# Fitting a helical minibinder to ribosomal protein uS17

A surface that mixes exposed nonpolar side chains with lysines, arginines and open backbone groups poses an awkward chemical problem. A binder has to cover the greasy parts while compensating every polar group it takes away from water. The small ribosomal subunit protein uS17 presented such a site, spread across β-strands and adjoining loops.

Target sequence: MSERNQRKVYQGRVVSDKMDKTITVVVETYKKHTLYGKRVKYSKKFKAHDENNQAKIGDIVKIMETRPLSATKRFRLVEVVEEAVII

Starting minibinder, 93 residues: SEEDMLQLLFELFRSAVARFRAVAEADDASEAALYATLLEIRADIDRRIAESGLSPDHARELQGYADDMVNYFYSKFLKIVRERMRERAARQQ

Structure prediction before any mutation:
């Protein structure tokens, strides 16, 4: 029952965690339509709420759309999928 | 464009981590080698941004993300290098 959920979920990489409880995540995607059979890469950035400051720069994370938490913060961290640096 | 900026950021990110990791994982890893690598990475980032053709605003934004990324990963790999140096020193008893 995939697309009946009205909240968007994205996967991307954290590029900033400077603000308390806030991460900036860059999501890469491809457009369905391509010229001459090539796919066009497509990147967007989103701000997400990270209540526990869990995500760090370079981590691969999932974020989910939520009520606006501020003028620009409309997502929240769901999980850290892959840590950038594993000790 | 912003998309071009973000794609260059990913390239810089991947390159920097790989270079730090290679130095940190070397048998003779040292703080001096890691610091020299940091300086090289910073110089390479500056050059690649200058050559990118990005607008001044996007170049500034990219510089900000890149600086934060490099500083963060340098600090993380510095901890790893220090631990490895301590382990080598302990084996010299």
């Amino acid at each position: 029952m995939s697309e009946r959920n009205q909240r968007k979920v994205y996967q991307g990489r954290v590029v900033s965690d400077k603000m308390d409880k806030t991460i900036t995540v860059v999501v890469e995607t491809y457009k369905k339509h391509t010229l001459y059979g090539k796919r066009v890469k497509y990147s967007k950035k989103f701000k997400a709420h990270d209540e526990n400051n869990q995500a760090k720069i370079g981590d691969i994370v999932k974020i989910m759309e939520t009520r606006p938490l501020s003028a620009t913060k409309r997502f929240r961290l769901v999980e850290v999928v892959e840590e950038a640096v594993i000790i | 464009s912003e998309e071009d900026m973000l794609q260059l950021l990913f390239e810089l990110f991947r390159s920097a981590v790989a270079r730090f990791r290679a130095v940190a994982e070397a048998d003779d890893a040292s703080e001096a080698a890691l610091y020299a690598t940091l300086l090289e990475i910073r110089a390479d980032i500056d050059r690649r941004i200058a050559e990118s053709g990005l607008s001044p605003d996007h170049a500034r934004e990219l510089q900000g993300y890149a600086d934060d990324m490099v500083n963060y990963f340098y600090s993380k790999f510095l901890k790893i290098v220090r631990e490895r140096m301590r382990e080598r020193a302990a084996r010299q008893q």

All structures and binding effects described here were predicted by computation, and none was measured. Each design made one substitution in the parent, meaning the best design up to that point. Substituted residues always belong to the binder.

## Y65->I

Y65->I, in helix 3, was predicted to impair binding severely. The tyrosine had rested against target V15 and S16 and hydrogen-bonded to target K45. With isoleucine, the binder could not be placed reliably on the target. The shorter, branched side chain probably lacked the ring's reach, and it had no hydroxyl to offer. Y65 stayed.

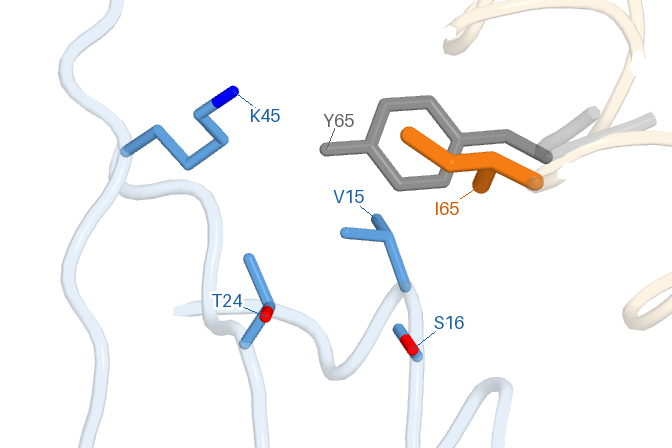
Y65->I near target V15, S16, T24 and K45, with the old side chain in gray, the new one in orange and target residues in blue. These views use one predicted model apiece and draw its polar contacts as dashes; the text counts only contacts that most of the models share.

## D68->W

Predicted binding was also greatly impaired by D68->W, one turn along helix 3. The aspartate had lain against target K18 and formed a salt bridge with it, whereas the tryptophan design gave no trustworthy complex. Both the lost charge and the added bulk could have contributed. The parent kept D68.

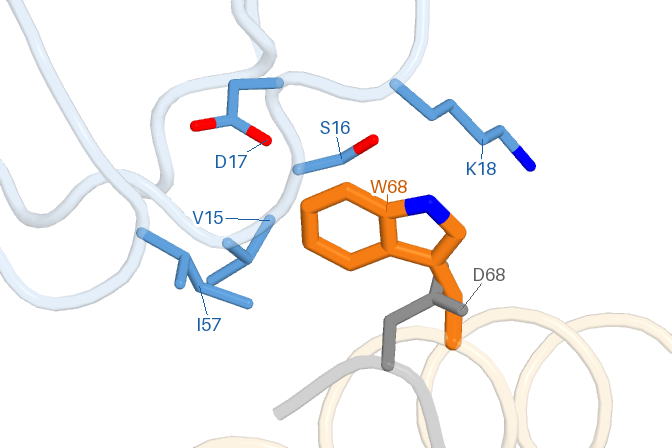
D68->W beside target V15, S16, D17, K18 and I57.

## F13->D

In helix 1, F13->D was predicted to impair binding sharply. The binder's phenylalanine had covered target R13, I57 and G58, and with aspartate no dependable binding arrangement emerged. Even with an arginine nearby, a short carboxylate was probably costly to strip of water on this largely nonpolar patch. The substitution was dropped.

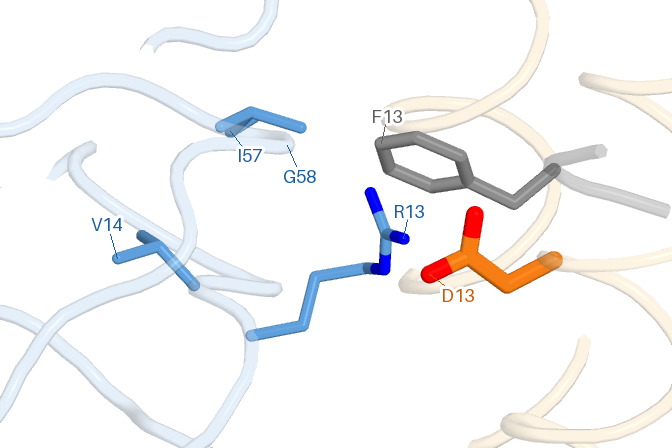
F13->D with target R13, V14, I57 and G58.

## E3->N

E3->N, near the start of helix 1, was predicted to improve binding. Like the glutamate, asparagine leaned on target Y42, but it added a hydrogen bond to the backbone of target S43. Being one carbon shorter apparently put its polar end at a suitable distance from the strand. This design became the parent.

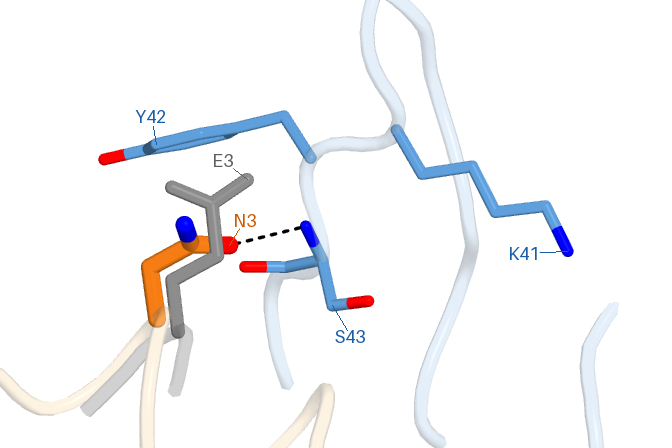
E3->N alongside target K41, Y42 and S43.

## N3->D

At the same position, N3->D left predicted binding about the same. Aspartate preserved both the contact with target Y42 and the bond to the target S43 backbone. Since it shares glutamate's charge but asparagine's length, reach seemed to matter more here than charge. N3 was retained.

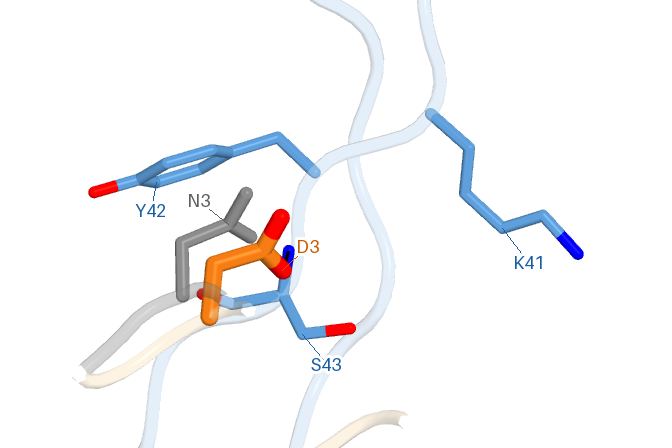
N3->D alongside target K41, Y42 and S43.

## E61->Y

The helix 3 substitution E61->Y was predicted to impair binding heavily. Glutamate had formed a salt bridge with target K45, and the tyrosine design had no credible docked position. A large neutral ring was presumably a poor replacement for the lysine's charged partner, so E61 remained.

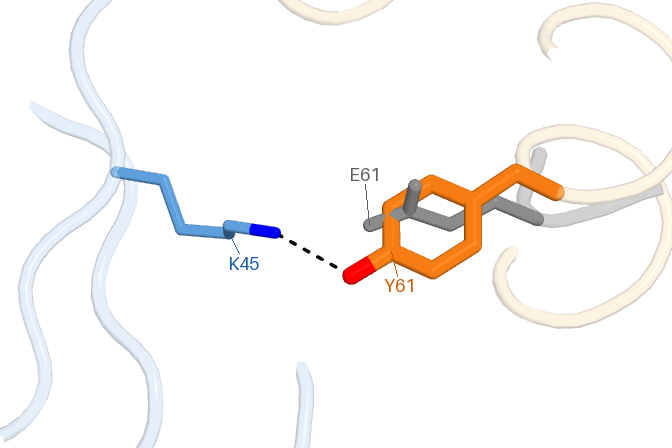
E61->Y and target K45.

## F13->M

F13->M made little difference to predicted binding. In the parent, this helix 1 ring touched target R13 and G58, while methionine kept only the R13 contact. Set against the aspartate result, this suggested that a sizeable nonpolar side chain could serve without being aromatic. The parent was unchanged.

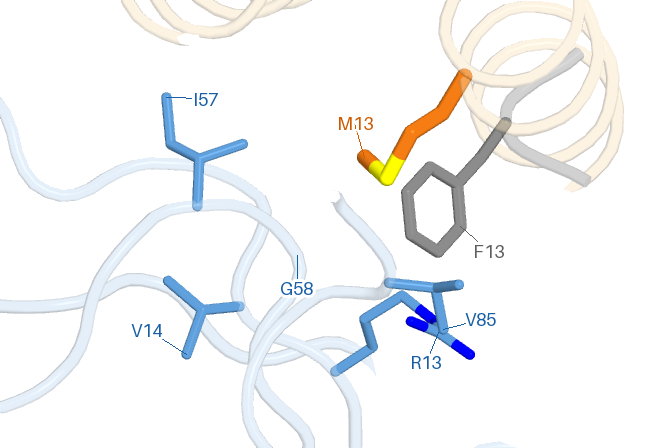
F13->M among target R13, V14, I57, G58 and V85.

## V17->Q

One turn further along helix 1, V17->Q was predicted to improve binding greatly. Valine had only grazed target V85. Glutamine hydrogen-bonded to target R13 and to the backbone of target A84, and also nestled against that alanine.

An amide can both accept and donate hydrogen bonds, and on this longer side chain it appeared to link a target strand with the C-terminal loop. The new parent carried both N3 and Q17.

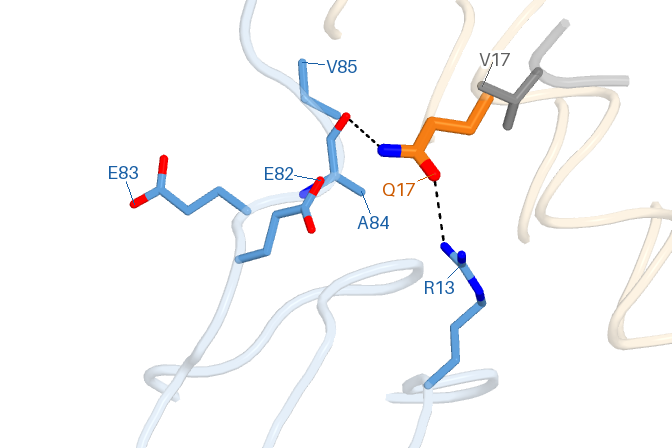
V17->Q with target R13, E82, E83, A84 and V85.

## R14->V

Predicted binding was essentially unchanged by R14->V in helix 1. Both side chains merely brushed target R13, although binder F10 lost its contact with that arginine in the variant. Removing a positive charge near another might have seemed helpful, but this position was perhaps too peripheral to matter. R14 stayed.

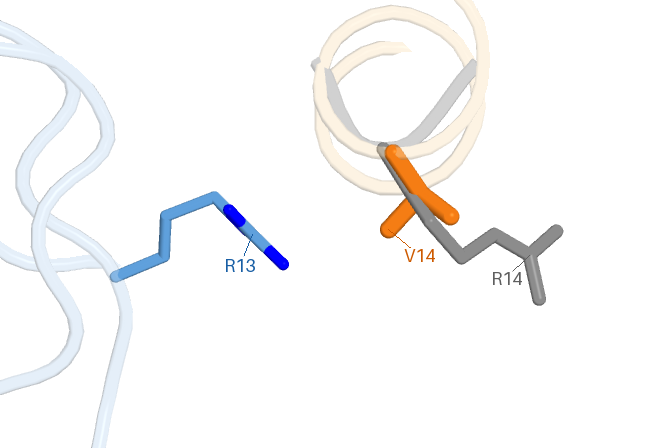
R14->V next to target R13.

## Y72->R

Y72->R, in helix 3, was predicted to impair binding. Tyrosine had lain across target K56 and I57. Arginine held on to I57 and gained a salt bridge with target D17, but it left K56, and binder M69 lost contact with target I57. The new ion pair probably failed to repay the lost packing, and the design was set aside.

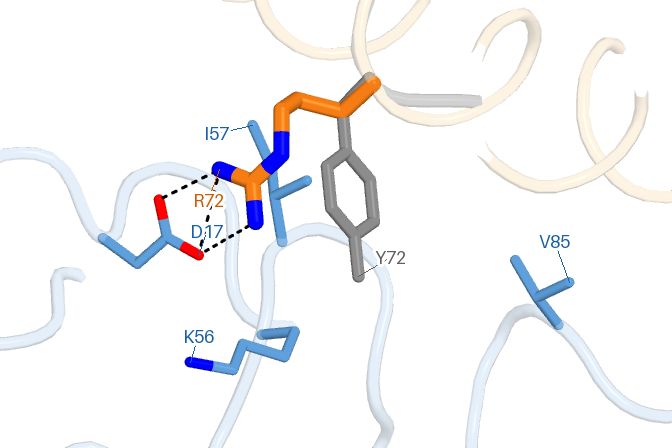
Y72->R near target D17, K56, I57 and V85.

## F13->Y

Adding a hydroxyl to the helix 1 ring through F13->Y was predicted to impair binding strongly. Tyrosine kept the parent's contacts with target R13, V15, I57 and G58, and even hydrogen-bonded to the V15 backbone. Elsewhere, binder R14 came close to the like-charged target R13.

These contacts did not readily explain so large a loss. One possibility, consistent with the aspartate and methionine designs, was that the position tolerated polar groups poorly. Phenylalanine was kept.

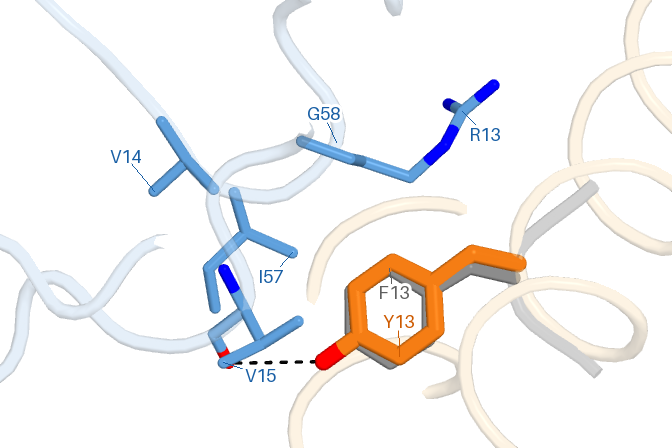
F13->Y with target R13, V14, V15, I57 and G58.

## F73->Y

The same chemical change in helix 3, F73->Y, impaired predicted binding. Phenylalanine had contacted target G58, A84 and V85, and tyrosine gave up the valine. Accommodating the hydroxyl may have nudged the ring away from that nonpolar partner. F73 remained in the parent.

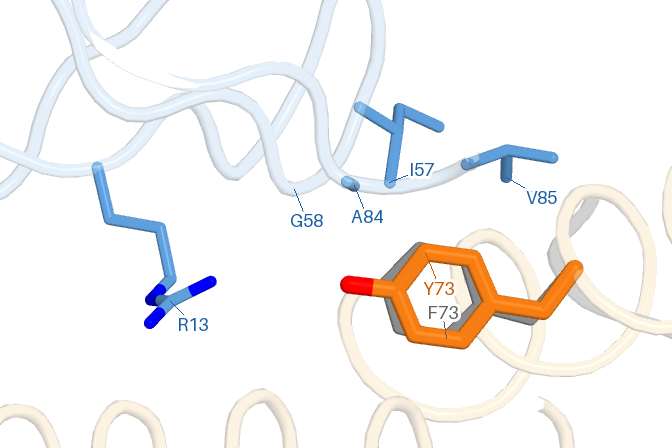
F73->Y among target R13, I57, G58, A84 and V85.

## R21->M

R21->M, in helix 1, was predicted to impair binding and was not carried forward. Arginine had hydrogen-bonded to the backbone of target A84 and I86 while resting on target I87. Methionine made only glancing contact with A84. Although long and flexible, it lacked the hydrogen-bond donors that likely helped hold the target's tail.

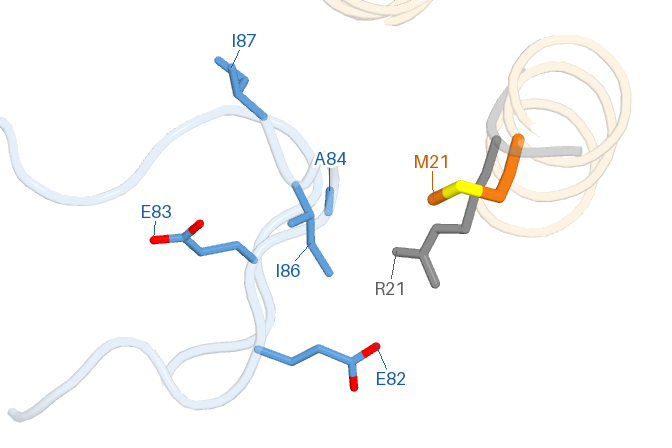
R21->M beside target E82, E83, A84, I86 and I87.

## E2->S

At the binder's N-terminal end, E2->S was predicted to impair binding. The glutamate had made a salt bridge with target K45, whereas the short, neutral serine found no lasting partner. Together with the result at binder position 61, this suggested that the lysine favored acidic neighbors on both helices. E2 was retained.

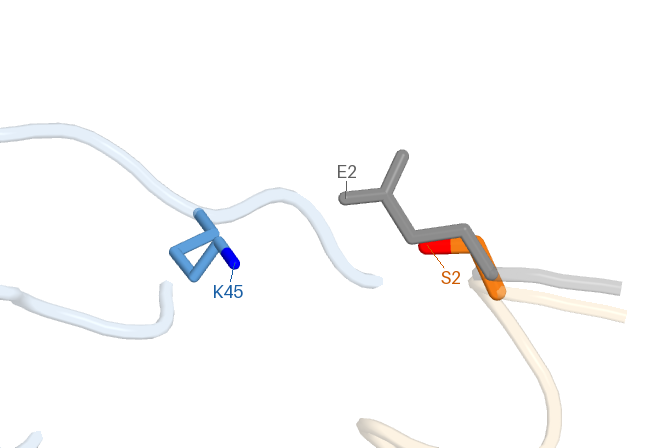
E2->S and target K45.

## F77->I

A large impairment of binding was predicted for F77->I in helix 3. The ring had reached target V85, but isoleucine made no consistent target contact.

The changes extended to helix 1. Binder E2 lost its salt bridge to target K45, and binder F13 left target G58. Binder Q17 moved its backbone hydrogen bond from target A84 to G58 and settled against that glycine, while binder R14 came to rest on target R13. The ring may therefore have helped position the whole interface, and the parent kept it.

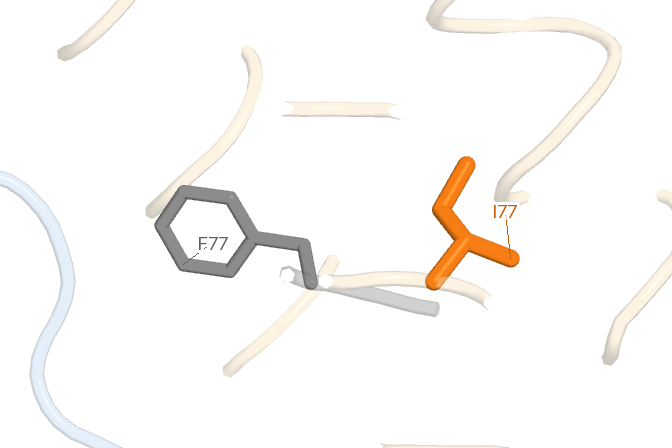
F77->I with the old binder overlaid on the new pose and no target residue close enough to draw.

## L9->H

With L9->H in helix 1, predicted binding was impaired. Histidine still touched target V15, as leucine had, but binder F10 lost target E28 and binder F13 lost target V15 and I57. The flat, polar ring seemed to unsettle its neighbors' packing even while preserving its own contact. L9 stayed.

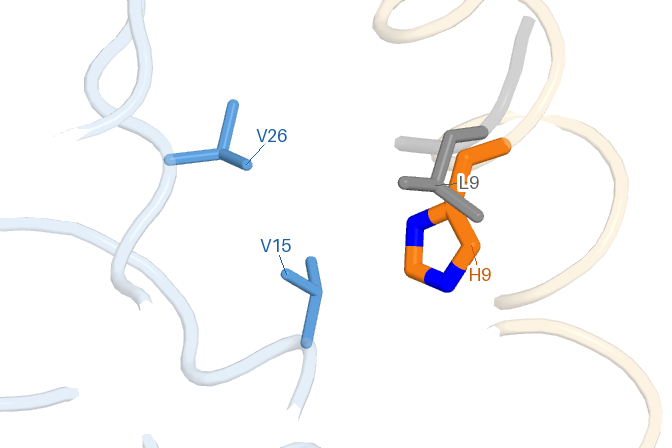
L9->H near target V15 and V26.

## F10->L

F10->L, also in helix 1, was predicted to improve binding. The parent's phenylalanine had contacted target R13 and E28, and leucine kept both while also reaching target V26. The smaller, branched side chain may have fitted the strand surface more closely than a rigid ring. The substitution was carried forward.

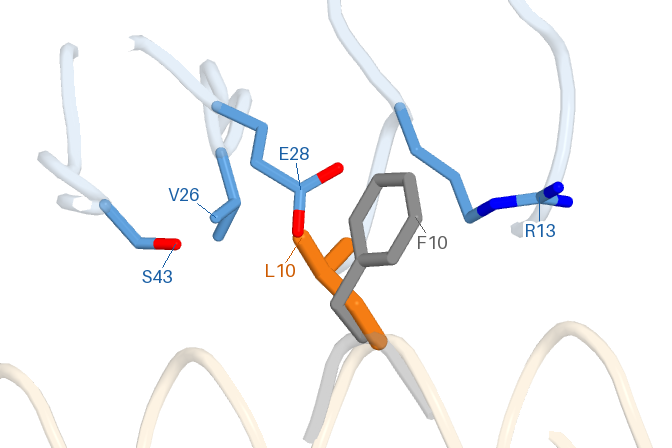
F10->L with target R13, V26, E28 and S43.

## E3->N, F10->L and V17->Q together

The best design combined these three helix 1 substitutions and was predicted to bind far better than the starting minibinder, with a confidently modelled interface.

Final sequence: SENDMLQLLLELFRSAQARFRAVAEADDASEAALYATLLEIRADIDRRIAESGLSPDHARELQGYADDMVNYFYSKFLKIVRERMRERAARQQ

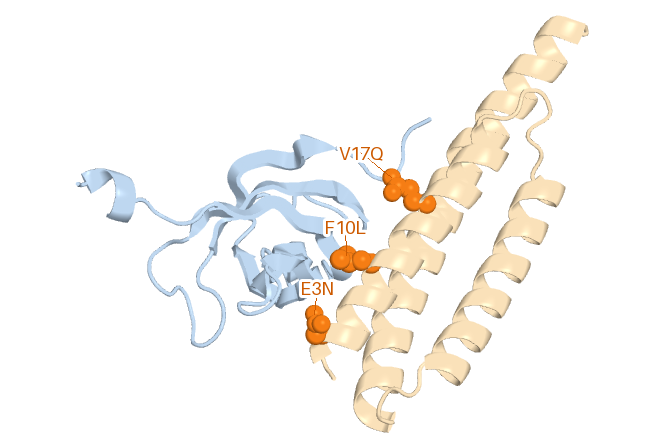
The whole final complex, with the target in pale blue, the binder in pale orange and the side chains from E3->N, F10->L and V17->Q as orange spheres.

## What uS17 wanted from a binder

The predictions favored a nonpolar center on helix 1: leucine at binder position 9 against target V15, leucine at 10 against target V26, and phenylalanine or methionine at 13 beside target R13. On helix 3 they favored aromatic rings, with Y65 over target V15 and S16, Y72 across target K56 and I57, and F73 and F77 against the tail around target V85.

Around that packing, they favored polar side chains of the proper length to reach the target's backbone. That meant asparagine or aspartate at binder position 3 for target S43, glutamine at 17 for target A84 and the nearby R13 side chain, and arginine at 21 for target A84 and I86. Acidic residues were preferred opposite the lysines, with binder E2 and E61 facing target K45 and binder D68 facing target K18. Binder position 14 accepted either arginine or valine.

The predictions argued against removing those acids, shortening Y65 or F77 to isoleucine, trading Y72 or R21 for side chains that gave up their contacts, and putting polar groups at binder positions 9, 13 or 73. An extra hydrogen bond or salt bridge was no guarantee of better predicted binding. The ones that accompanied gains lay on either side of helix 1's nonpolar center and left its side chains in place.